Mutations in a minibinder against a fungal glucanase

The target is glucan endo-1,3-beta-D-glucosidase from Neolecta irregularis, possibly a single domain of it.

Target sequence: MLMIGNEVLYSNRDTAVNLIAKIKSVRSQVVAAGYTGPIGTADTVQSYLQNPGLCASGVLDVVGLNAHPYFDADPSKSAADDGALVQSYVNQVSAACANKNIFVTETGFPNHGNTNGGMVPSYANQKTAIGSVLSVMGPNVCFFVTYQEPWKQPGRFNVEQSWGMFDLTNPSNDVW

Starting binder: SNFDLLTPEQKAEVEKLAEVLAKSKDLKDYDEDFQFLLLFNVPFPGKGRIRFVAVIINKKGKIR

Computed backbone of the complex, before any changes:
Amino acid sequence: MLMIGNEVLYSNRDTAVNLIAKIKSVRSQVVAAGYTGPIGTADTVQSYLQNPGLCASGVLDVVGLNAHPYFDADPSKSAADDGALVQSYVNQVSAACANKNIFVTETGFPNHGNTNGGMVPSYANQKTAIGSVLSVMGPNVCFFVTYQEPWKQPGRFNVEQSWGMFDLTNPSNDVW
Amino acid sequence: SNFDLLTPEQKAEVEKLAEVLAKSKDLKDYDEDFQFLLLFNVPFPGKGRIRFVAVIINKKGKIR
Repeated sequence: MLMIGNEVLYSNRDTAVNLIAKIKSVRSQVVAAGYTGPIGTADTVQSYLQNPGLCASGVLDVVGLNAHPYFDADPSKSAADDGALVQSYVNQVSAACANKNIFVTETGFPNHGNTNGGMVPSYANQKTAIGSVLSVMGPNVCFFVTYQEPWKQPGRFNVEQSWGMFDLTNPSNDVW
Repeated sequence: SNFDLLTPEQKAEVEKLAEVLAKSKDLKDYDEDFQFLLLFNVPFPGKGRIRFVAVIINKKGKIR
């Protein structure tokens, strides 16, 4: 499936009206070149809640949802709640988006970095969080990310290097 | 990169789409951070499971 734009609305890179027009134009170009798969965009829960025009007929074949419970600062939630939280985000977007097909385009949990509310980064909690998503949502999600990214800046929560599910040099850290 | 996990047929699809997308004039207003995502079911190396991976294409057709 093809996503036209990633977090365009979340990052204030364009308006929903202009993004919709560009999605329709790019759809025509890729279909003319022989693309036959689903076409959508990838963005956050709040982007869809704030921009219901994305859910209008003829805009999206699939709604791409980037869902990271780690950034939910609720102190009553932990890595074990990750699957239920992702399902809750999907349910919110589904309700706001005329029950369109939702696909989770990003979800993950950091194995190192700052605690955020009840979300404690560790290899054990990463396994717990990913396992929770698999249990609740099934395997039809795109997990963020395949390998550690040590070349990135640490970011605000000291987690940006630490989303990798697999370690080619130390497989004992692998999520599964 | 996730591109390396793809079959030859999937790689060819990504490269064809990247070329088409790089020629689009409708994206001139976006900066270099604008992305297309192509999602594929692929087995992870050594895991034997099919998982979705995202291959990233920028507005200039660069594949990551």

All structures and outcomes here come from computational prediction, and none is a measurement of binding.

1. The first mutant combines the binder loop mutations L27Y, D29R and D31E. L27 grazes target V26, while D29 and D31 form salt bridges with target K22 and R13. The calculation strongly disfavors it, so the starting design remains the baseline. Y27 packs against K22 and V26, but both bridges disappear. Placing arginine near a lysine plausibly turns attraction into repulsion, though the three effects cannot be separated.

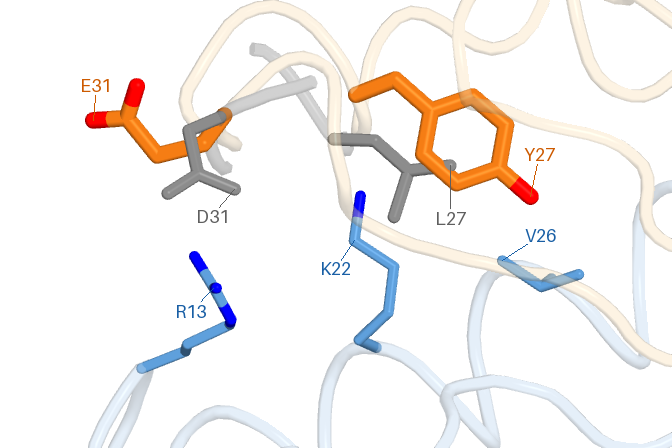
L27Y and D31E near target R13, K22 and V26, with old side chains gray, new ones orange and target residues blue. Throughout, dashed lines are the polar contacts of just the one model drawn; the text goes by what most predictions agree on, which may be fewer bonds.

2. E13R changes a first-helix residue that brushes target Y35, and L39V shortens a first-strand residue lying against target M1, M3, T105 and C142. The ranking hardly moves, and neither mutation is kept. R13 of the binder finds no lasting partner. V39 keeps the backbone hydrogen bond to M1 and trades M3 and T105 for F103, suggesting that this patch accepts different hydrophobic shapes.

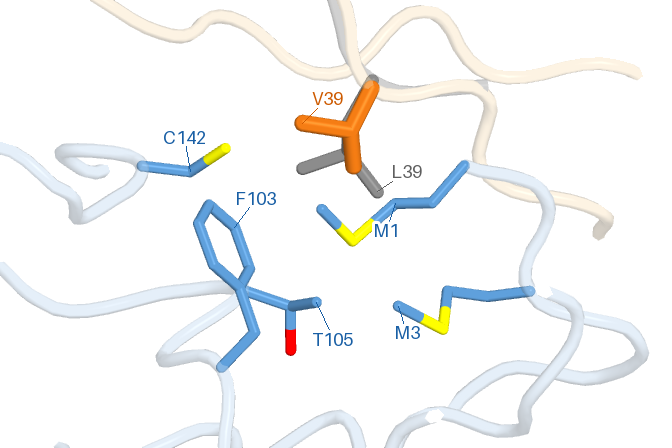
L39V with target M1, M3, F103, T105 and C142.

3. Y30A removes a loop tyrosine that hydrogen-bonds to target D14 and packs on K22. L39F enlarges the leucine beside target M1 and M3, and F52P replaces a second-strand ring touching target F103 and N140 through C142. This mutant ranks better and becomes the baseline. F39 adds F103 to the leucine's contacts, P52 retains F103 and C142, and A30 only skims K22. The ring at 39 may cover surface that F52 vacates, but no single mutation can be credited.

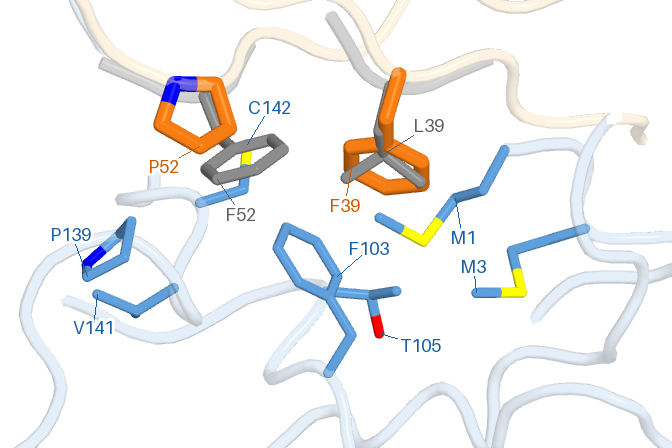
L39F and F52P around target M1, M3, F103 and C142.

4. S24F replaces a loop serine hydrogen-bonded to target Q29, and A30K lengthens the alanine near target K22. The prediction is essentially unchanged, and the baseline stands. F24 lies against S25, V26 and Q29, perhaps making up for the lost hydrogen bond. K30 makes no stable contact.

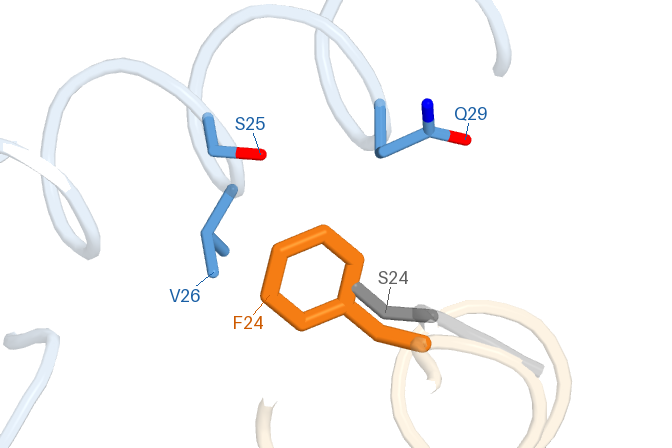
S24F beside target S25, V26 and Q29.

5. K16T shortens a helix lysine that packs on target A33 and hydrogen-bonds to its backbone, while L27Q makes the loop residue on target V26 polar. The pair is predicted to impair binding and is dropped. T16 loses the target, and Q27 only grazes K22. Each lost contact also vanishes in an earlier, neutral mutant, so their combined loss, or threonine's poor fit in a helix, may be responsible.

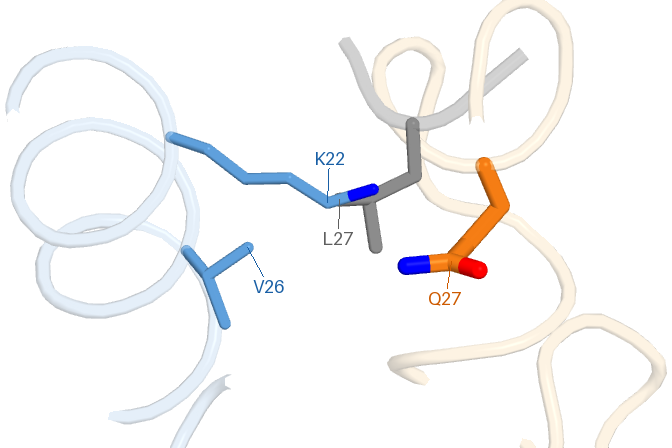
L27Q near target K22 and V26.

6. S24L removes the hydrogen bond to target Q29. R51F replaces a second-strand arginine that bonds to the backbone of target G138 and V141 and rests on W176. The mutant comes out level with the baseline and is not retained. L24 packs on V26 and Q29, and F51 on L134, P139, F143 and W176. Nonpolar contact apparently can substitute for hydrogen bonding at these sites.

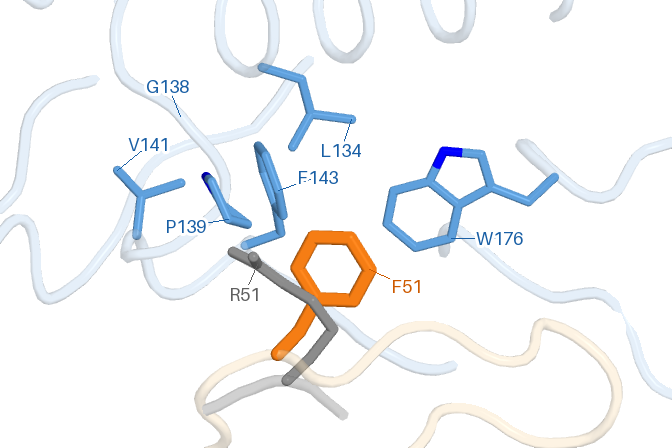
R51F among target L134, G138, P139, V141, F143 and W176.

7. Q35M, F36W and L37E alter the strand that pairs with the target's first strand. Q35 hydrogen-bonds to target N6, F36 packs on I4 and V26, and L37 on M3 and N6. This combination comes out behind in the prediction and is discarded. Backbone pairing survives, but M35 merely packs on N6, W36 shifts to L2, V26 and V30, and E37 leaves M3. Tryptophan's bulk or a charge beside nonpolar M3 could be the cost.

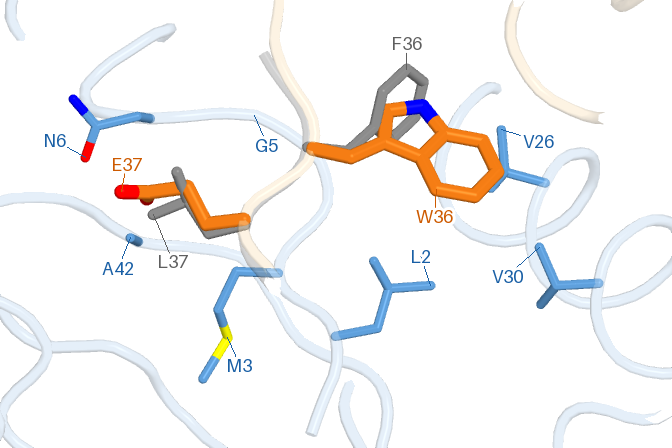
L37E and F36W with target L2, M3, N6, V26 and V30.

8. Q35A, L37Q and L38I change the same strand, where the original side chains meet target N6, M3 and L2. The calculation shows no clear preference, so the baseline stays. Q37 supplies the hydrogen bond to N6 that A35 cannot, and I38 only brushes M1 and L2. The backbone bonds to G5 and M3 persist, which may explain the tolerance.

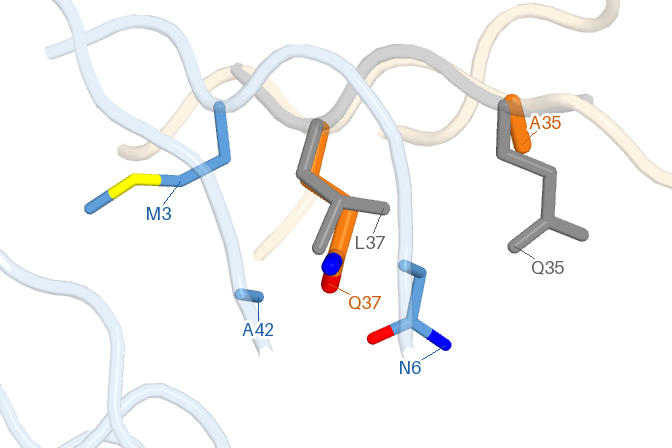
L37Q and Q35A near target M3, N6 and A42.

9. F39Y adds a hydroxyl to the ring on target M1, M3, F103, T105 and C142. It comes with R51F, at the arginine bonded to target G138 and V141. The mutant ranks about the same and is set aside. Y39 preserves the packing and bonds to the T105 backbone, while F51 again meets L134, P139, F143 and W176. The extra hydrogen bond may only repay the cost of taking the hydroxyl out of water.

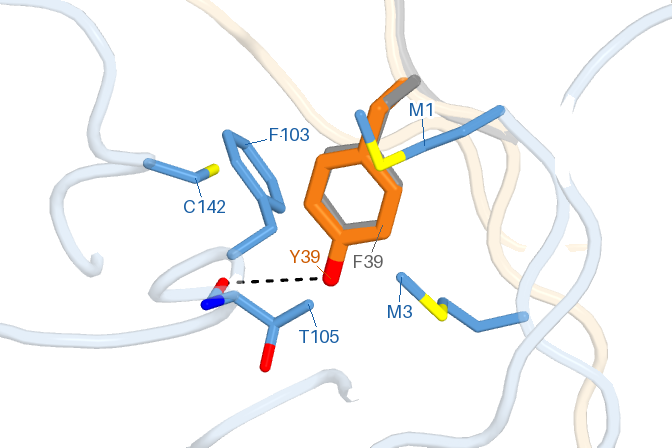
F39Y against target M1, M3, F103, T105 and C142.

10. Q35E charges the residue bonded to target N6, and R51I replaces the arginine that reaches target G138, V141 and W176. Predicted binding is little affected, and neither is adopted. E35 keeps only its backbone bond to G5, and I51 touches only W176. The side-chain hydrogen bonds at both positions therefore seem dispensable.

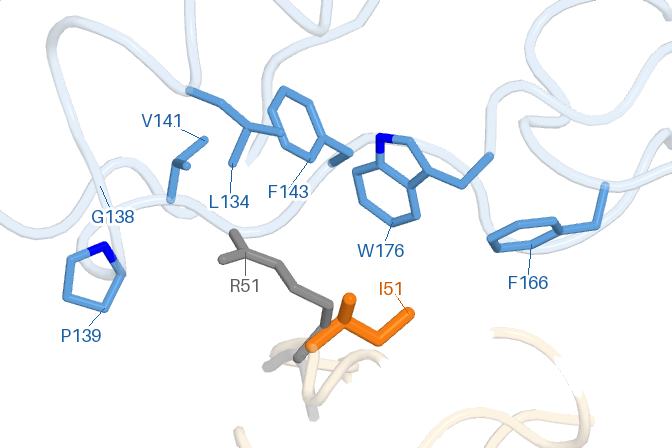
R51I near target G138, V141 and W176.

11. F36V shrinks the strand residue on target I4 and V26, and F44I shrinks a loop residue on target M165, F166 and W176. The calculation favors this mutant, making it the new baseline. V36 now packs on L2, and I44 on F166 alone. Binder K47 gains contact with F166 and a salt bridge to target D174, but that also happens in neutral mutant 9. The contacts leave the gain unexplained, though valine's preference for strands may contribute.

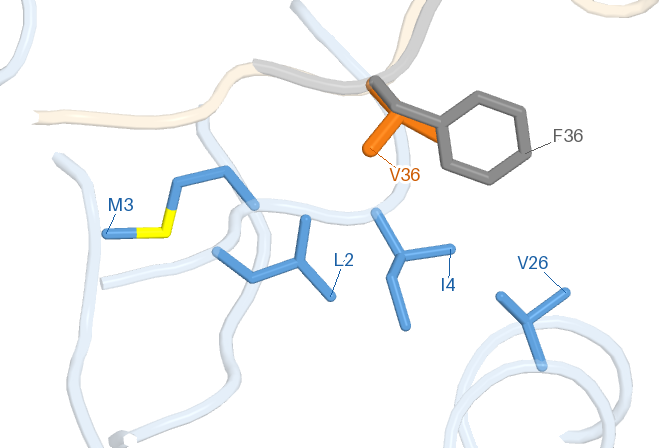
F36V with target L2, M3, I4 and V26.

12. Q35E, at the contact with target N6, is paired with R49V, in a loop resting on target W176. The result is a near tie, leaving the baseline in place. E35 hydrogen-bonds to N6 here, and V49 still packs on W176. That contact probably relies on the side chain's carbon atoms more than its charge.

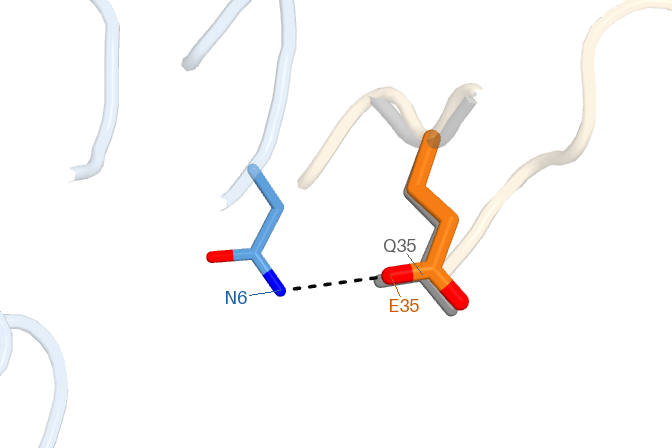
Q35E beside target N6.

13. Q35E at target N6 is next combined with N41R, at a strand position with no stable target contact. There is no appreciable change in rank, and both are left out. E35 keeps the N6 bond, while R41 packs on target P139 and bonds to its backbone. The cost of immobilizing a long, flexible side chain may offset the new contact.

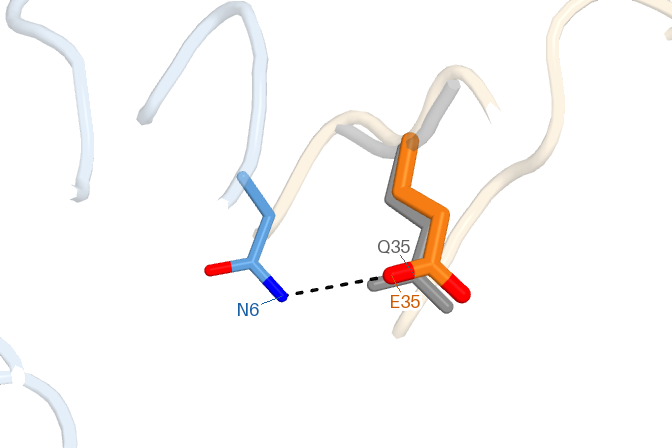
Q35E and target N6.

14. L21G strips a helix side chain that only grazes target V26, and D31N neutralizes the aspartate bridged to target R13. This mutant ranks far worse and is rejected. G21 makes no contact, and N31 packs on R13 without the salt bridge. Glycine may destabilize the helix and remove internal support, although its effect is not isolated from that of D31N.

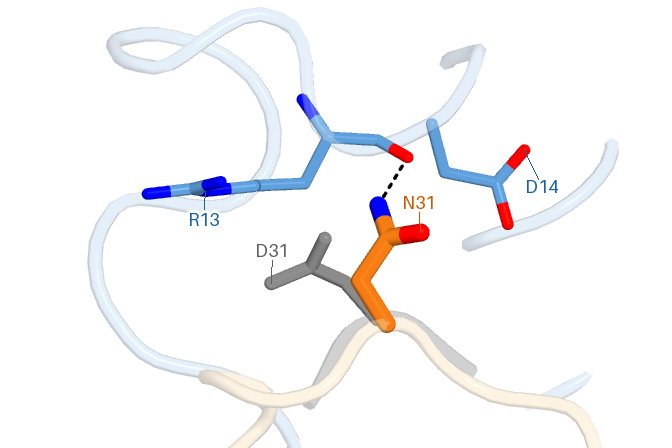
D31N near target R13 and D14.

15. L38V and F39I put beta-branched residues in the strand, where L38 touches target L2 and F39 covers target M1, M3, F103, T105 and C142. The prediction barely distinguishes the mutant from the baseline, which is retained. V38 holds L2, and I39 keeps M1, F103 and C142 along with the backbone bond. An aromatic ring thus appears optional at 39.

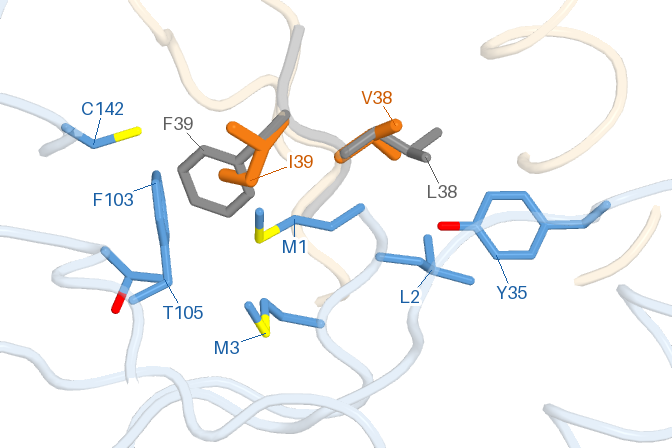
F39I and L38V with target M1, L2, M3, F103 and C142.

16. D26E lengthens a loop acid hydrogen-bonded to target S25 and Q29, and R49L replaces the arginine on target W176. The calculation is indifferent, so neither is carried forward. E26 keeps both hydrogen bonds and L49 keeps W176, which likely explains the even result.

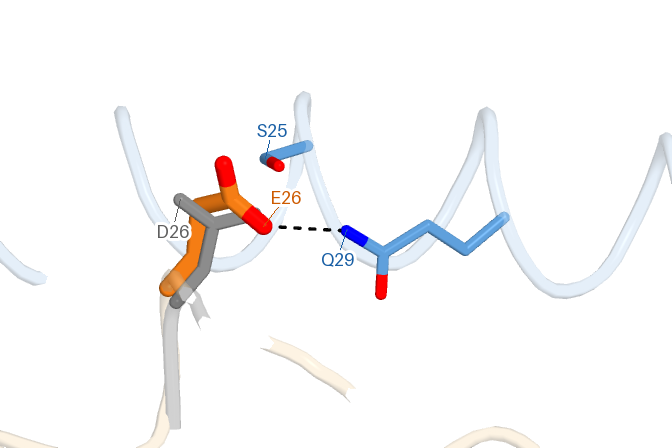
D26E beside target S25 and Q29.

17. D31E and D33E extend the two aspartates bridged to target R13, while F39W enlarges the ring on target M1, M3, F103, T105 and C142. The mutant falls far behind in the prediction and is not kept. E31 retains its bridge, but E33 loses its own. W39 touches the same residues as before, while binder Q35 loses its side-chain bond to target N6 and L37 its packing on M3. Poor geometry around R13 and crowding by tryptophan are both plausible causes.

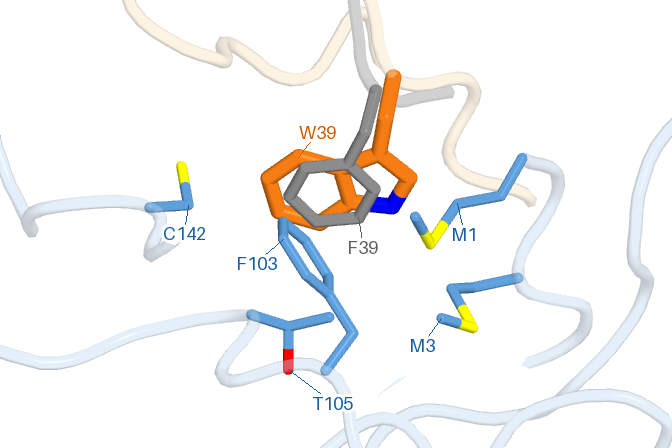
F39W against target M1, M3, F103, T105 and C142.

18. D31T removes an acid bridged to target R13. K47L replaces a loop lysine that packs on target F166, bridges to D174 and bonds to the W176 backbone. The mutant ranks about level, and the baseline holds. T31 still packs on R13, and L47 packs on W176 as binder R49 and R51 lose that contact. Neither salt bridge appears essential, which points toward L21G as the larger problem in mutant 14.

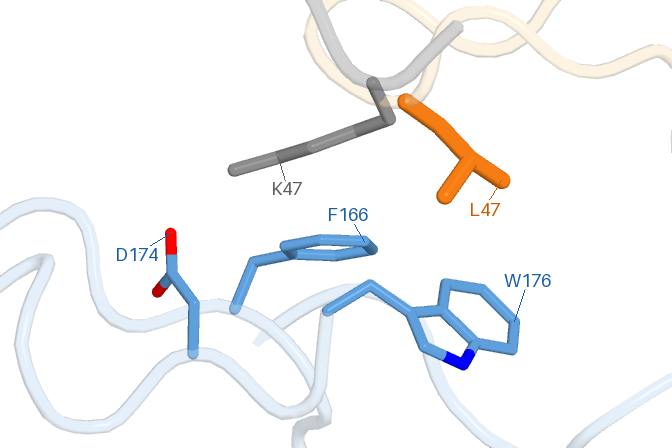
K47L near target F166, D174 and W176.

The best design is mutant 11, carrying Y30A, F36V, L39F, F44I and F52P. It ranks better than the starting binder, and its interface is predicted with confidence.

Final binder: SNFDLLTPEQKAEVEKLAEVLAKSKDLKDADEDFQVLLFFNVPIPGKGRIRPVAVIINKKGKIR

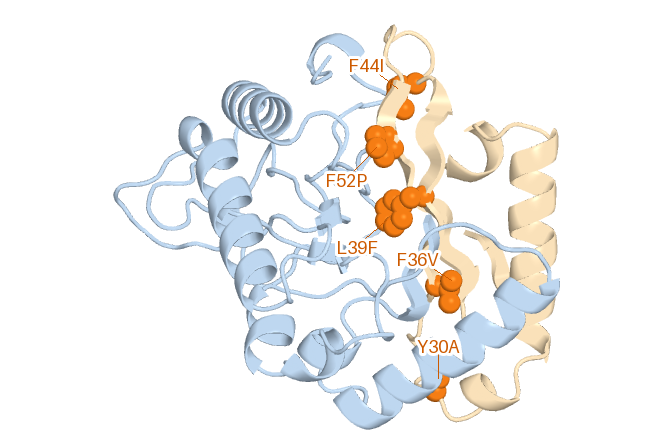
The final complex, with the target pale blue, the binder pale orange and side chains that differ from the start as orange spheres.

The predictions favor a binder whose residues 35, 37 and 39 pair through their backbones with target G5, M3 and M1. Position 39 suits a medium or large hydrophobic side chain facing target M1, F103 and C142, with phenylalanine, tyrosine and isoleucine comparable. The best design also has compact nonpolar residues at 36, 44 and 52, against target L2, F166 and the F103/C142 patch respectively. Positions 49 and 51 can meet target W176 with arginine or a hydrophobic residue, and 24 and 35 accept varied chemistry.

On the target's polar side, the predictions support keeping binder D29 opposite K22 and D33 opposite R13, while 31 tolerates threonine. Binder K16, L21 and L27 are also worth preserving. The changes to avoid, each seen only in combination, are a positive charge at 29, glutamate at 31, 33 or 37, glycine at 21 and tryptophan at 36 or 39.